Target, an NAD(P)-binding domain-containing protein from Planococcaceae: MTKKQMGVIGLGVMGMNLALNIESKGYSVAVYDYWTDRTDEFSNKEAKDKNIHGTYSIEDLVDSLEVPRKILLMVKAGETTDTVIQSLVPHLQQ

Starting antibody Fv, with its heavy (HC) and light (LC) chains each numbered sequentially: VH: QVQLQQWGAGLLKPSETLSLTCGVYGESIGLSAWSWVRQPPGKRLEWIGEIELLGLTKYHPSLKSRVTISLDMSKNQFSLNLTSVTAADTAVYFCARLKEFRKNKNAPWGQGTLVTVSS VL: DIQMTQSPSFVSASVGDRVTITCRASQGISKFLAWYQQKPGKAPKLVIYAASNLQSGVPSRFSGSGSGTEFTLTISSLQPEDFATYYCQHYYSPISFGQGTKLEIK

A model of the two together, with the target as the first chain:
């Protein structure tokens, strides 16, 4: 299995878009959502044929990542969620 | 391997609130989603709801108005509150991890708590 | 809401028999189906996950298969300790159980 460069936990609208944006910049991504259908649907639709790997446990997400592991936790906290996303996006754009 | 231990009062009067706690041992509670399940005596398993790290929940539609599942990260525990109980809520209640299966990872259930709602 | 329907509801069989239990989902659930064995007075025990993966410590006479909406649990040569109730459970969106299949050994 080819290890992935970035991990994203949480596949709401913001998490899906973040994972797609990271991949569009040339990075490989592993993704996980606690809700199985979100991960499955994303993997079979928006992420199809992209370098994005869906996982169905946290341990499998971590095992999919190269060391040092970089994981973005997409949290729902309104302003906190937006702040975390905005602080990370510039570092990912290069 | 993960183990679940549950506790709480097993005898209630109608209209009281059922309250159960499940302790998670062997991993951080934030690594999985966690469920409550119940089984009336001699009847089928019924999923009640689940909770994950961020406090996001999903509940069975028939119970949604009366159920609250909560996390306590500092104690590595999650809990079930079911309000306005009736005799129909008499069941054995279990906490469990019902997803995130993988090779060499156990699928833990609590030991079960019989909750009886008497008149 | 995805509903799970098991058949049969009840099986009476002899030691050595091959037993098959079917679970049908009202909507596609991909491979995200588990099978549990439950003995009286005990919590359920996982037998199969992801439709066909045998849980560690479960005898190889147990197997699972299925696609999309239809899934089976097979016990290839029934043993006395296999007397139990069996439940399917999807974990696709979000979770529900089948009504159970009670297996009695003659």

The site centred on a target loop carrying Tyr34 and Trp35, flanked by the acidic patches Asp37/Asp40 and Glu59/Asp60/Asp63. In the starting model, HC CDR-H2 lay against the aromatic pair, the light chain met the first patch, and HC CDR-H3 reached the second. Residues without an HC or LC label belong to the target. All structures and binding effects here were inferred by computation, not observed. Each candidate was built on and compared with the baseline, the best design up to that point.

HC Glu100Tyr was predicted to weaken binding sharply. The CDR-H3 glutamate had hydrogen-bonded to Tyr32 and packed against Tyr32 and Ser57. The candidate gave no reliable pose, so its contacts could not be read, but a bulky, neutral ring may have fitted poorly where the carboxylate sat.

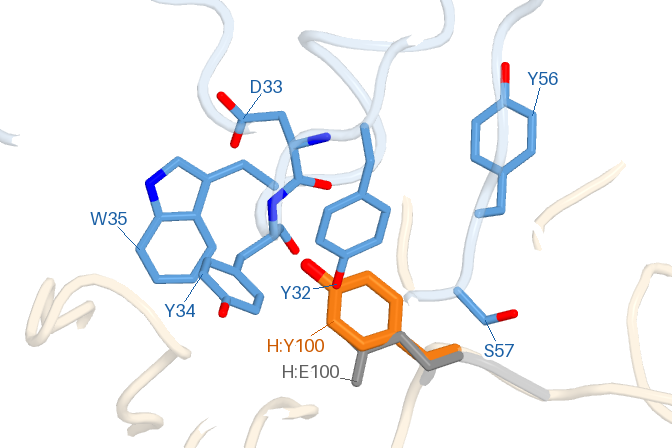
HC Glu100Tyr near target Tyr32, Tyr34 and Ser57, with the old side chain gray, the new one orange and target residues blue. Each close-up shows one of several predicted models, with close polar atoms joined by dashes; the description keeps to bonds found in a majority of the models.

HC Glu100Tyr/LC Tyr92Arg drew a predicted call of far worse. In CDR-L3, LC Tyr92 had rested on Asp37 and Asp40, with a backbone hydrogen bond to the former and a further hydrogen bond to the latter. Again the model settled on no convincing complex. The heavy-chain mutation had done as badly alone, so the arginine could only be said to offer no rescue.

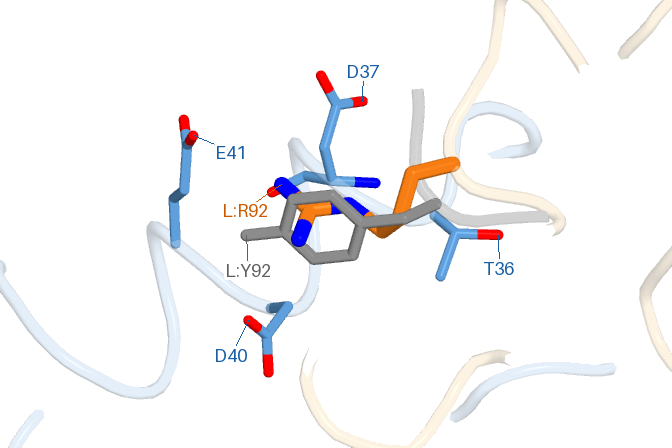
LC Tyr92Arg beside target Thr36, Asp37, Asp40 and Glu41.

In the presence of HC Glu52Leu/Asn104His, modelled binding appeared diminished. The CDR-H2 leucine packed on Tyr34 and Trp35 as the glutamate had, and HC position 104 made no stable contact either way. HC Leu56 gained packing on Trp35, while LC Ser93 lost its hydrogen bond to Asp37. These small shifts did not clearly explain the decline.

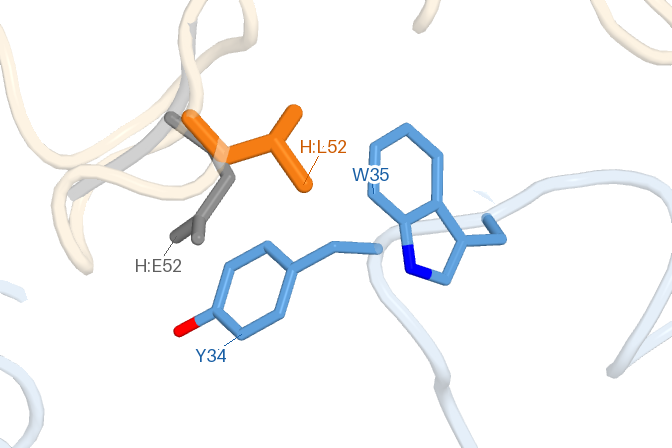
HC Glu52Leu with target Tyr34 and Trp35.

For HC Glu100Asp, the predicted affinity flag was flat. The shorter acid kept the hydrogen bond to Tyr32 but no longer packed on Tyr32 or Ser57, and HC Arg102 stopped packing on Asp60. Retaining a carboxylate seemed to matter more than its exact reach. The baseline kept glutamate.

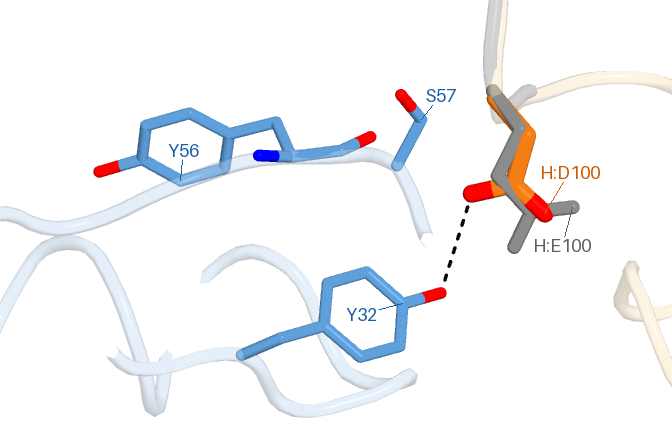
HC Glu100Asp near target Tyr32, Tyr56 and Ser57.

Note on HC Lys105Thr: predicted binding went down. This CDR-H3 lysine had packed on Glu59 and formed a salt bridge with it, whereas the short, neutral threonine made no lasting contact. HC Arg102 picked up a bridge to Glu59, and HC Glu27 no longer sat close to that like charge. Neither change apparently made up for removing a cation from the acidic patch.

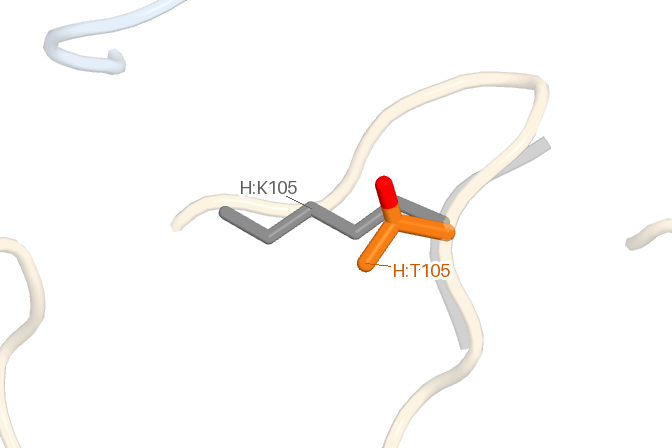
HC Lys105Thr, with no target residue close enough to be drawn.

LC Ser30Val/Phe32Ile was expected to weaken binding greatly. In CDR-L1, LC Ser30 had only grazed Asp40, but LC Phe32 had spread across Thr36, Asp40 and Tyr56. No dependable pose emerged. Losing the broad aromatic face was the likelier cause, although the two mutations were never separated.

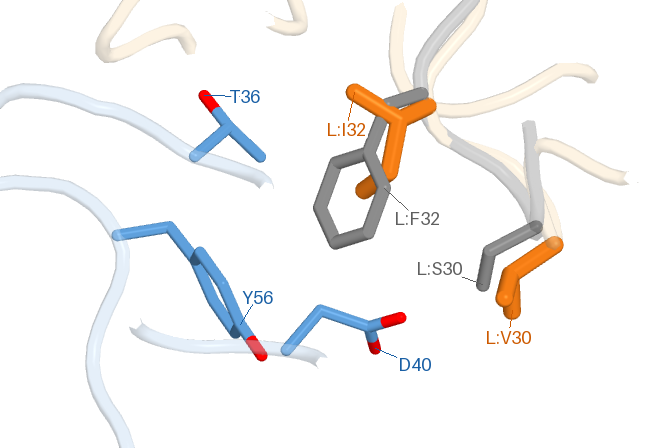
LC Ser30Val/Phe32Ile near target Thr36, Asp40 and Tyr56.

For HC Ser32Leu/Arg102His, the computed call was far worse. HC Ser32 in CDR-H1 had brushed Tyr34, while HC Arg102 in CDR-H3 had packed on Glu59 and Asp60 and formed salt bridges with Asp60 and Asp63. The candidate could not be placed with confidence. Histidine, shorter and mostly neutral, would be a poor substitute in those bridges, and leucine may also have crowded Tyr34.

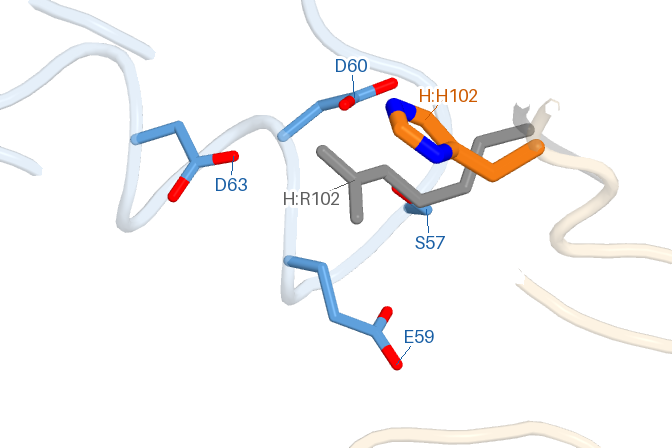
HC Arg102His with target Ser57, Glu59, Asp60 and Asp63.

With HC Gly30Leu present, predicted binding appeared reduced. The backbone of this CDR-H1 glycine had hydrogen-bonded to Tyr34. Leucine packed on Ser87 instead, and neighbouring HC Leu31 lost its contact with Ile58. The loop may have depended on glycine's small size or backbone freedom.

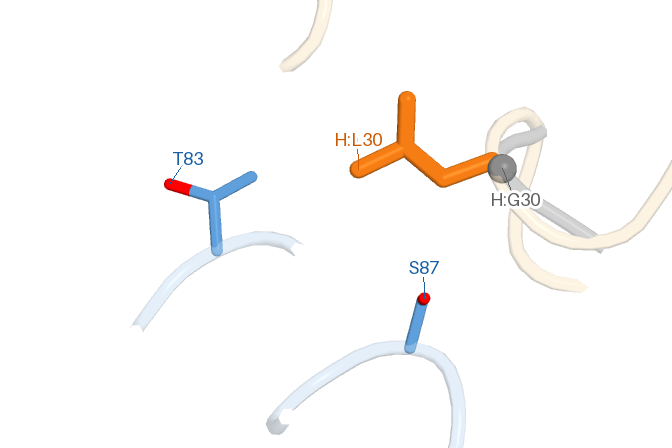
HC Gly30Leu beside target Thr83 and Ser87.

LC Tyr92Lys was flagged steeply down for predicted affinity. It yielded no trustworthy pose to compare with the tyrosine's packing and hydrogen bonds at Asp37 and Asp40. A cation might seem a natural partner for two aspartates, but this single mutation suggested that the ring's shape and hydrogen bonding were worth more here than opposite charge.

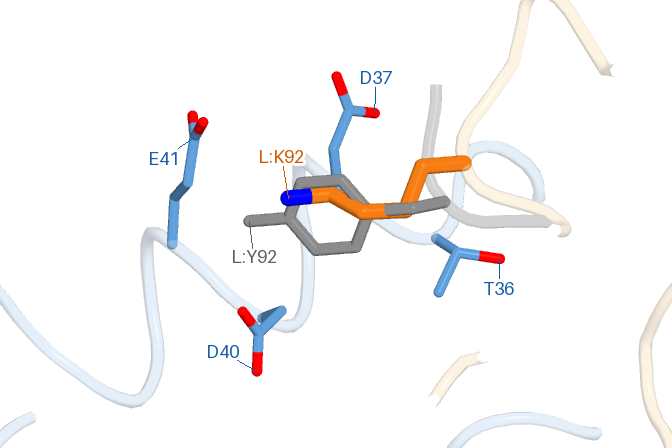
LC Tyr92Lys near target Thr36, Asp37, Asp40 and Glu41.

Note on HC Leu31Asn/Glu100Leu: computed binding fell. HC position 31 traded packing on Ile58 for a hydrogen bond to His91, and leucine at HC position 100 kept none of the glutamate's contacts. The pose shifted, bringing HC Leu53 onto Ser87, HC Leu54 onto Val84 and HC Phe101 onto Thr36. Meanwhile HC Gly30 lost Tyr34 and HC Glu50 lost Trp35. The new packing apparently did not repay those losses, and neither mutation could be singled out.

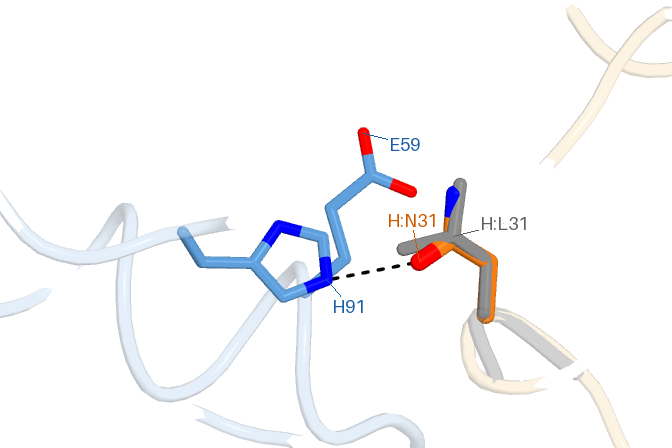
HC Leu31Asn with target Glu59 and His91.

HC Arg102Ser was predicted to weaken binding. Serine hydrogen-bonded to Glu59, but the arginine's packing and its salt bridges to Asp60 and Asp63 were gone. As with HC Lys105Thr, easing the like-charge approach of HC Glu27 to Glu59 did not compensate. This patch appeared to favor long, positive side chains.

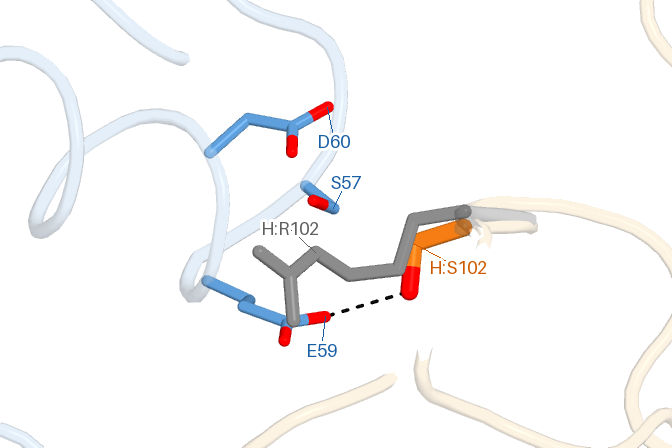
HC Arg102Ser beside target Ser57, Glu59 and Asp60.

HC Leu56Asn/Lys99Arg received a predicted call of better. HC position 56 in CDR-H2 stayed at the fringe of Trp35. In CDR-H3, the lysine's hydrogen bond to the Tyr34 backbone gave way to an arginine that packed on Trp35 and hydrogen-bonded to Thr36. A flat guanidinium can lie against an aromatic ring while donating hydrogen bonds, making it the plausible, though unisolated, contributor.

Elsewhere, HC Glu100 gained a hydrogen bond to the Ile58 backbone but neared the like charge of Glu59, and LC Tyr91 added packing on Thr36. At Asp37, LC Tyr92 lost its backbone bond and LC Ser93 its packing. Both mutations entered the baseline.

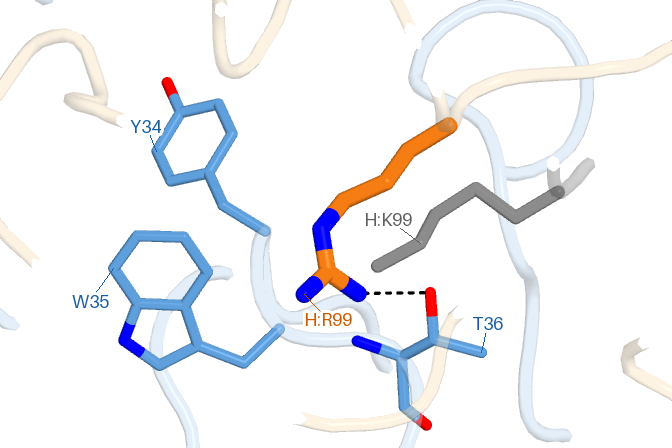
HC Lys99Arg with target Tyr34, Trp35 and Thr36.

In the presence of HC Lys103Pro/LC Tyr91Arg, modelled binding appeared greatly diminished. HC Lys103 had made no consistent contact, while LC Tyr91 in CDR-L3 had packed on Thr36 and hydrogen-bonded to it through its backbone. The pose became too uncertain to interpret. Proline could have distorted CDR-H3, arginine could have disturbed the fit at Thr36, or both.

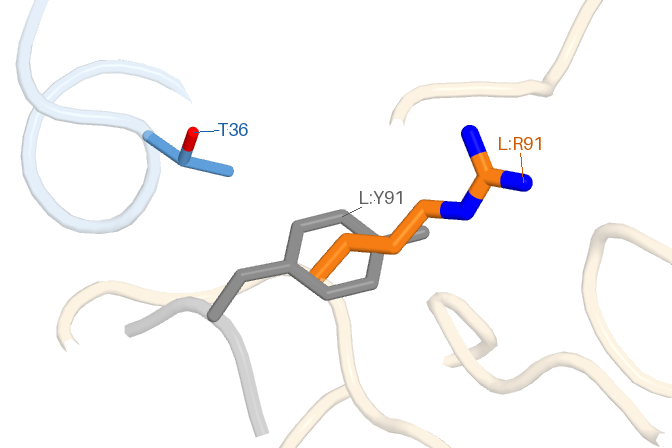
LC Tyr91Arg beside target Thr36.

For HC Ala33Gly, the predicted affinity flag was up. The CDR-H1 alanine had packed on Trp35, whereas glycine only skimmed Tyr34. The gains came from other residues: HC Glu50 now hydrogen-bonded to and packed on Tyr34, and HC Arg99 packed on it too. HC Leu53 left Tyr34, and HC Glu100 lost its Tyr32 packing and its bond to Ile58. Removing a methyl group probably let Tyr34 settle among better partners. The mutation joined the baseline.

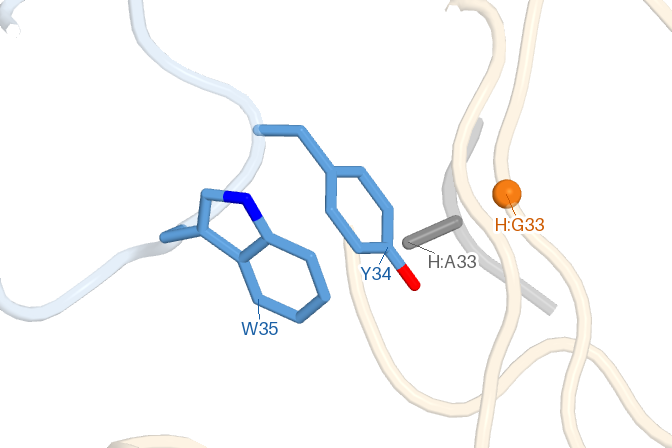
HC Ala33Gly near target Tyr34 and Trp35.

Note on HC Glu100Asp/Asn106Pro: predicted binding dropped sharply. The glutamate had been bonding to Tyr32 and packing on Tyr34 and Ser57, but the aspartate held no stable contact. HC Arg102 also lost its bridges to Asp60 and Asp63. HC position 106 had no steady contact before or after. Since aspartate alone had been tolerated on the earlier baseline, the proline may have reshaped CDR-H3.

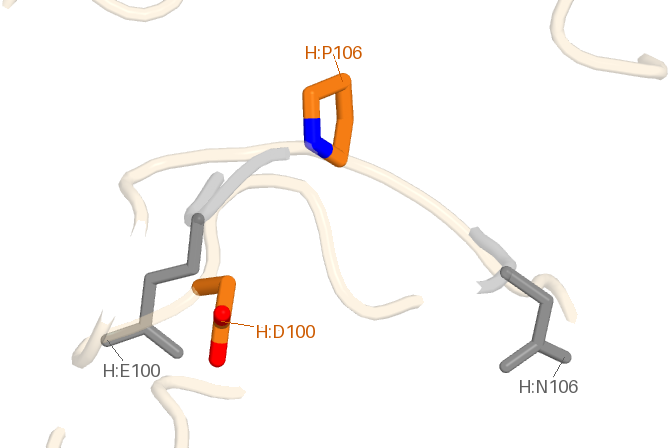
HC Glu100Asp/Asn106Pro, with no target residue near enough to appear.

HC Leu31Gln/Arg99Val was computed to weaken binding substantially. In this baseline, HC Leu31 packed on Ser87 and His91, and glutamine kept only Ser87. Valine still touched Tyr34 but lacked the arginine's Trp35 packing and Thr36 hydrogen bond, and LC Ser93 lost its bond to Asp37. This fitted a need for reach and hydrogen bonding at HC position 99, though either mutation could have contributed.

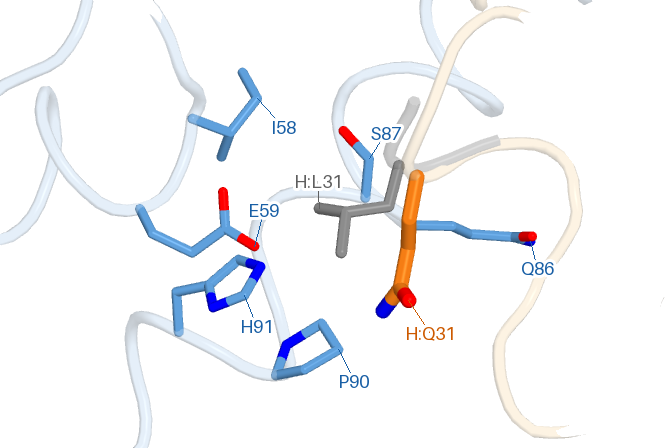
HC Leu31Gln near target Ile58, Ser87, Pro90 and His91.

For HC Glu100Asp/Ala107Pro, the predicted call was little or no difference. Aspartate kept the Ser57 packing and bonded to the Ile58 backbone, giving up Tyr32 and Tyr34. HC position 107 remained without a stable contact. HC Ser28 gained packing on Ser87 and LC Ser93 on Asp37, while HC Leu31 lost His91 and HC Arg102 lost its Asp60 bridge. The changes seemed to balance, so neither the Tyr32 bond nor a proline-free CDR-H3 looked essential. The baseline was retained.

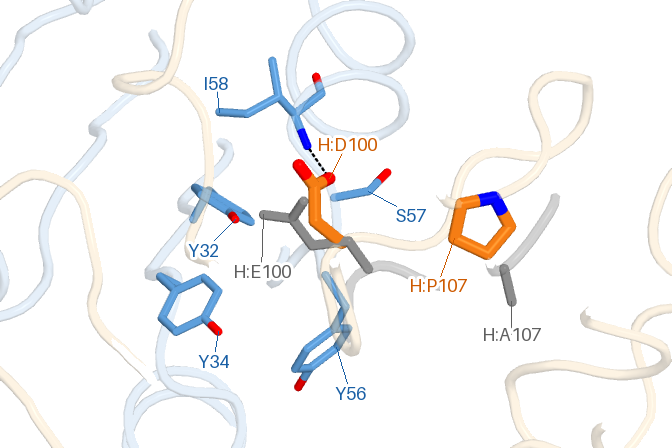
HC Glu100Asp/Ala107Pro with target Tyr32, Tyr34, Ser57 and Ile58.

The best design overall carried HC Ala33Gly/Leu56Asn/Lys99Arg and the original light chain. It was predicted to bind far better than the start, with moderate confidence in the modelled interface.

Final sequence: VH: QVQLQQWGAGLLKPSETLSLTCGVYGESIGLSGWSWVRQPPGKRLEWIGEIELLGNTKYHPSLKSRVTISLDMSKNQFSLNLTSVTAADTAVYFCARLREFRKNKNAPWGQGTLVTVSS VL: DIQMTQSPSFVSASVGDRVTITCRASQGISKFLAWYQQKPGKAPKLVIYAASNLQSGVPSRFSGSGSGTEFTLTISSLQPEDFATYYCQHYYSPISFGQGTKLEIK

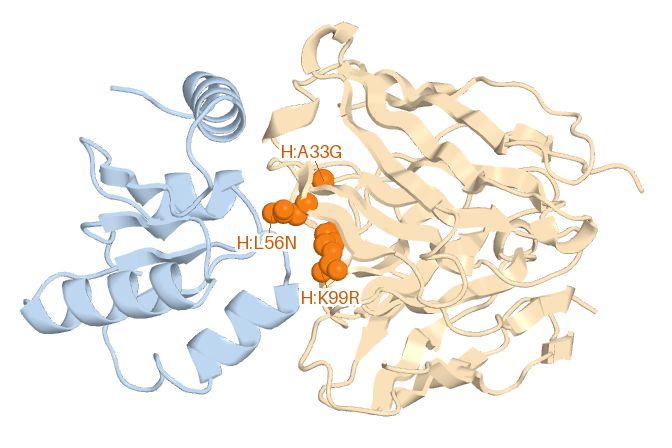
The whole final complex, with the target pale blue, the binder pale orange and side chains that differ from the start as orange spheres.

The predictions favored a binder that closely surrounded Tyr34, Trp35 and Thr36. Glycine at HC position 33 appeared to leave room, while HC Arg99 packed on both rings and bonded to Thr36, supported by HC Glu50, Glu52 and Lys58. The Glu59/Asp60/Asp63 patch favored long cations, HC Arg102 and Lys105. Near Tyr32 and Ser57, HC position 100 did best with an acid, either glutamate or, depending on the surrounding loop, aspartate. The surface around Thr36, Asp37 and Asp40 was best served by the aromatics LC Phe32, Tyr91 and Tyr92, though only the last was tested alone. Beside the helix bearing Ser87 and His91, the models favored keeping HC Gly30 and, less certainly, HC Leu31.

The predictions argued against bulk at HC position 30, tyrosine at HC position 100, short neutral residues at HC positions 102 and 105, and trading LC Tyr92 for a cation merely because its partners were acidic. Prolines at HC positions 103 and 106 remained suspect, having appeared only in double mutants that fared badly.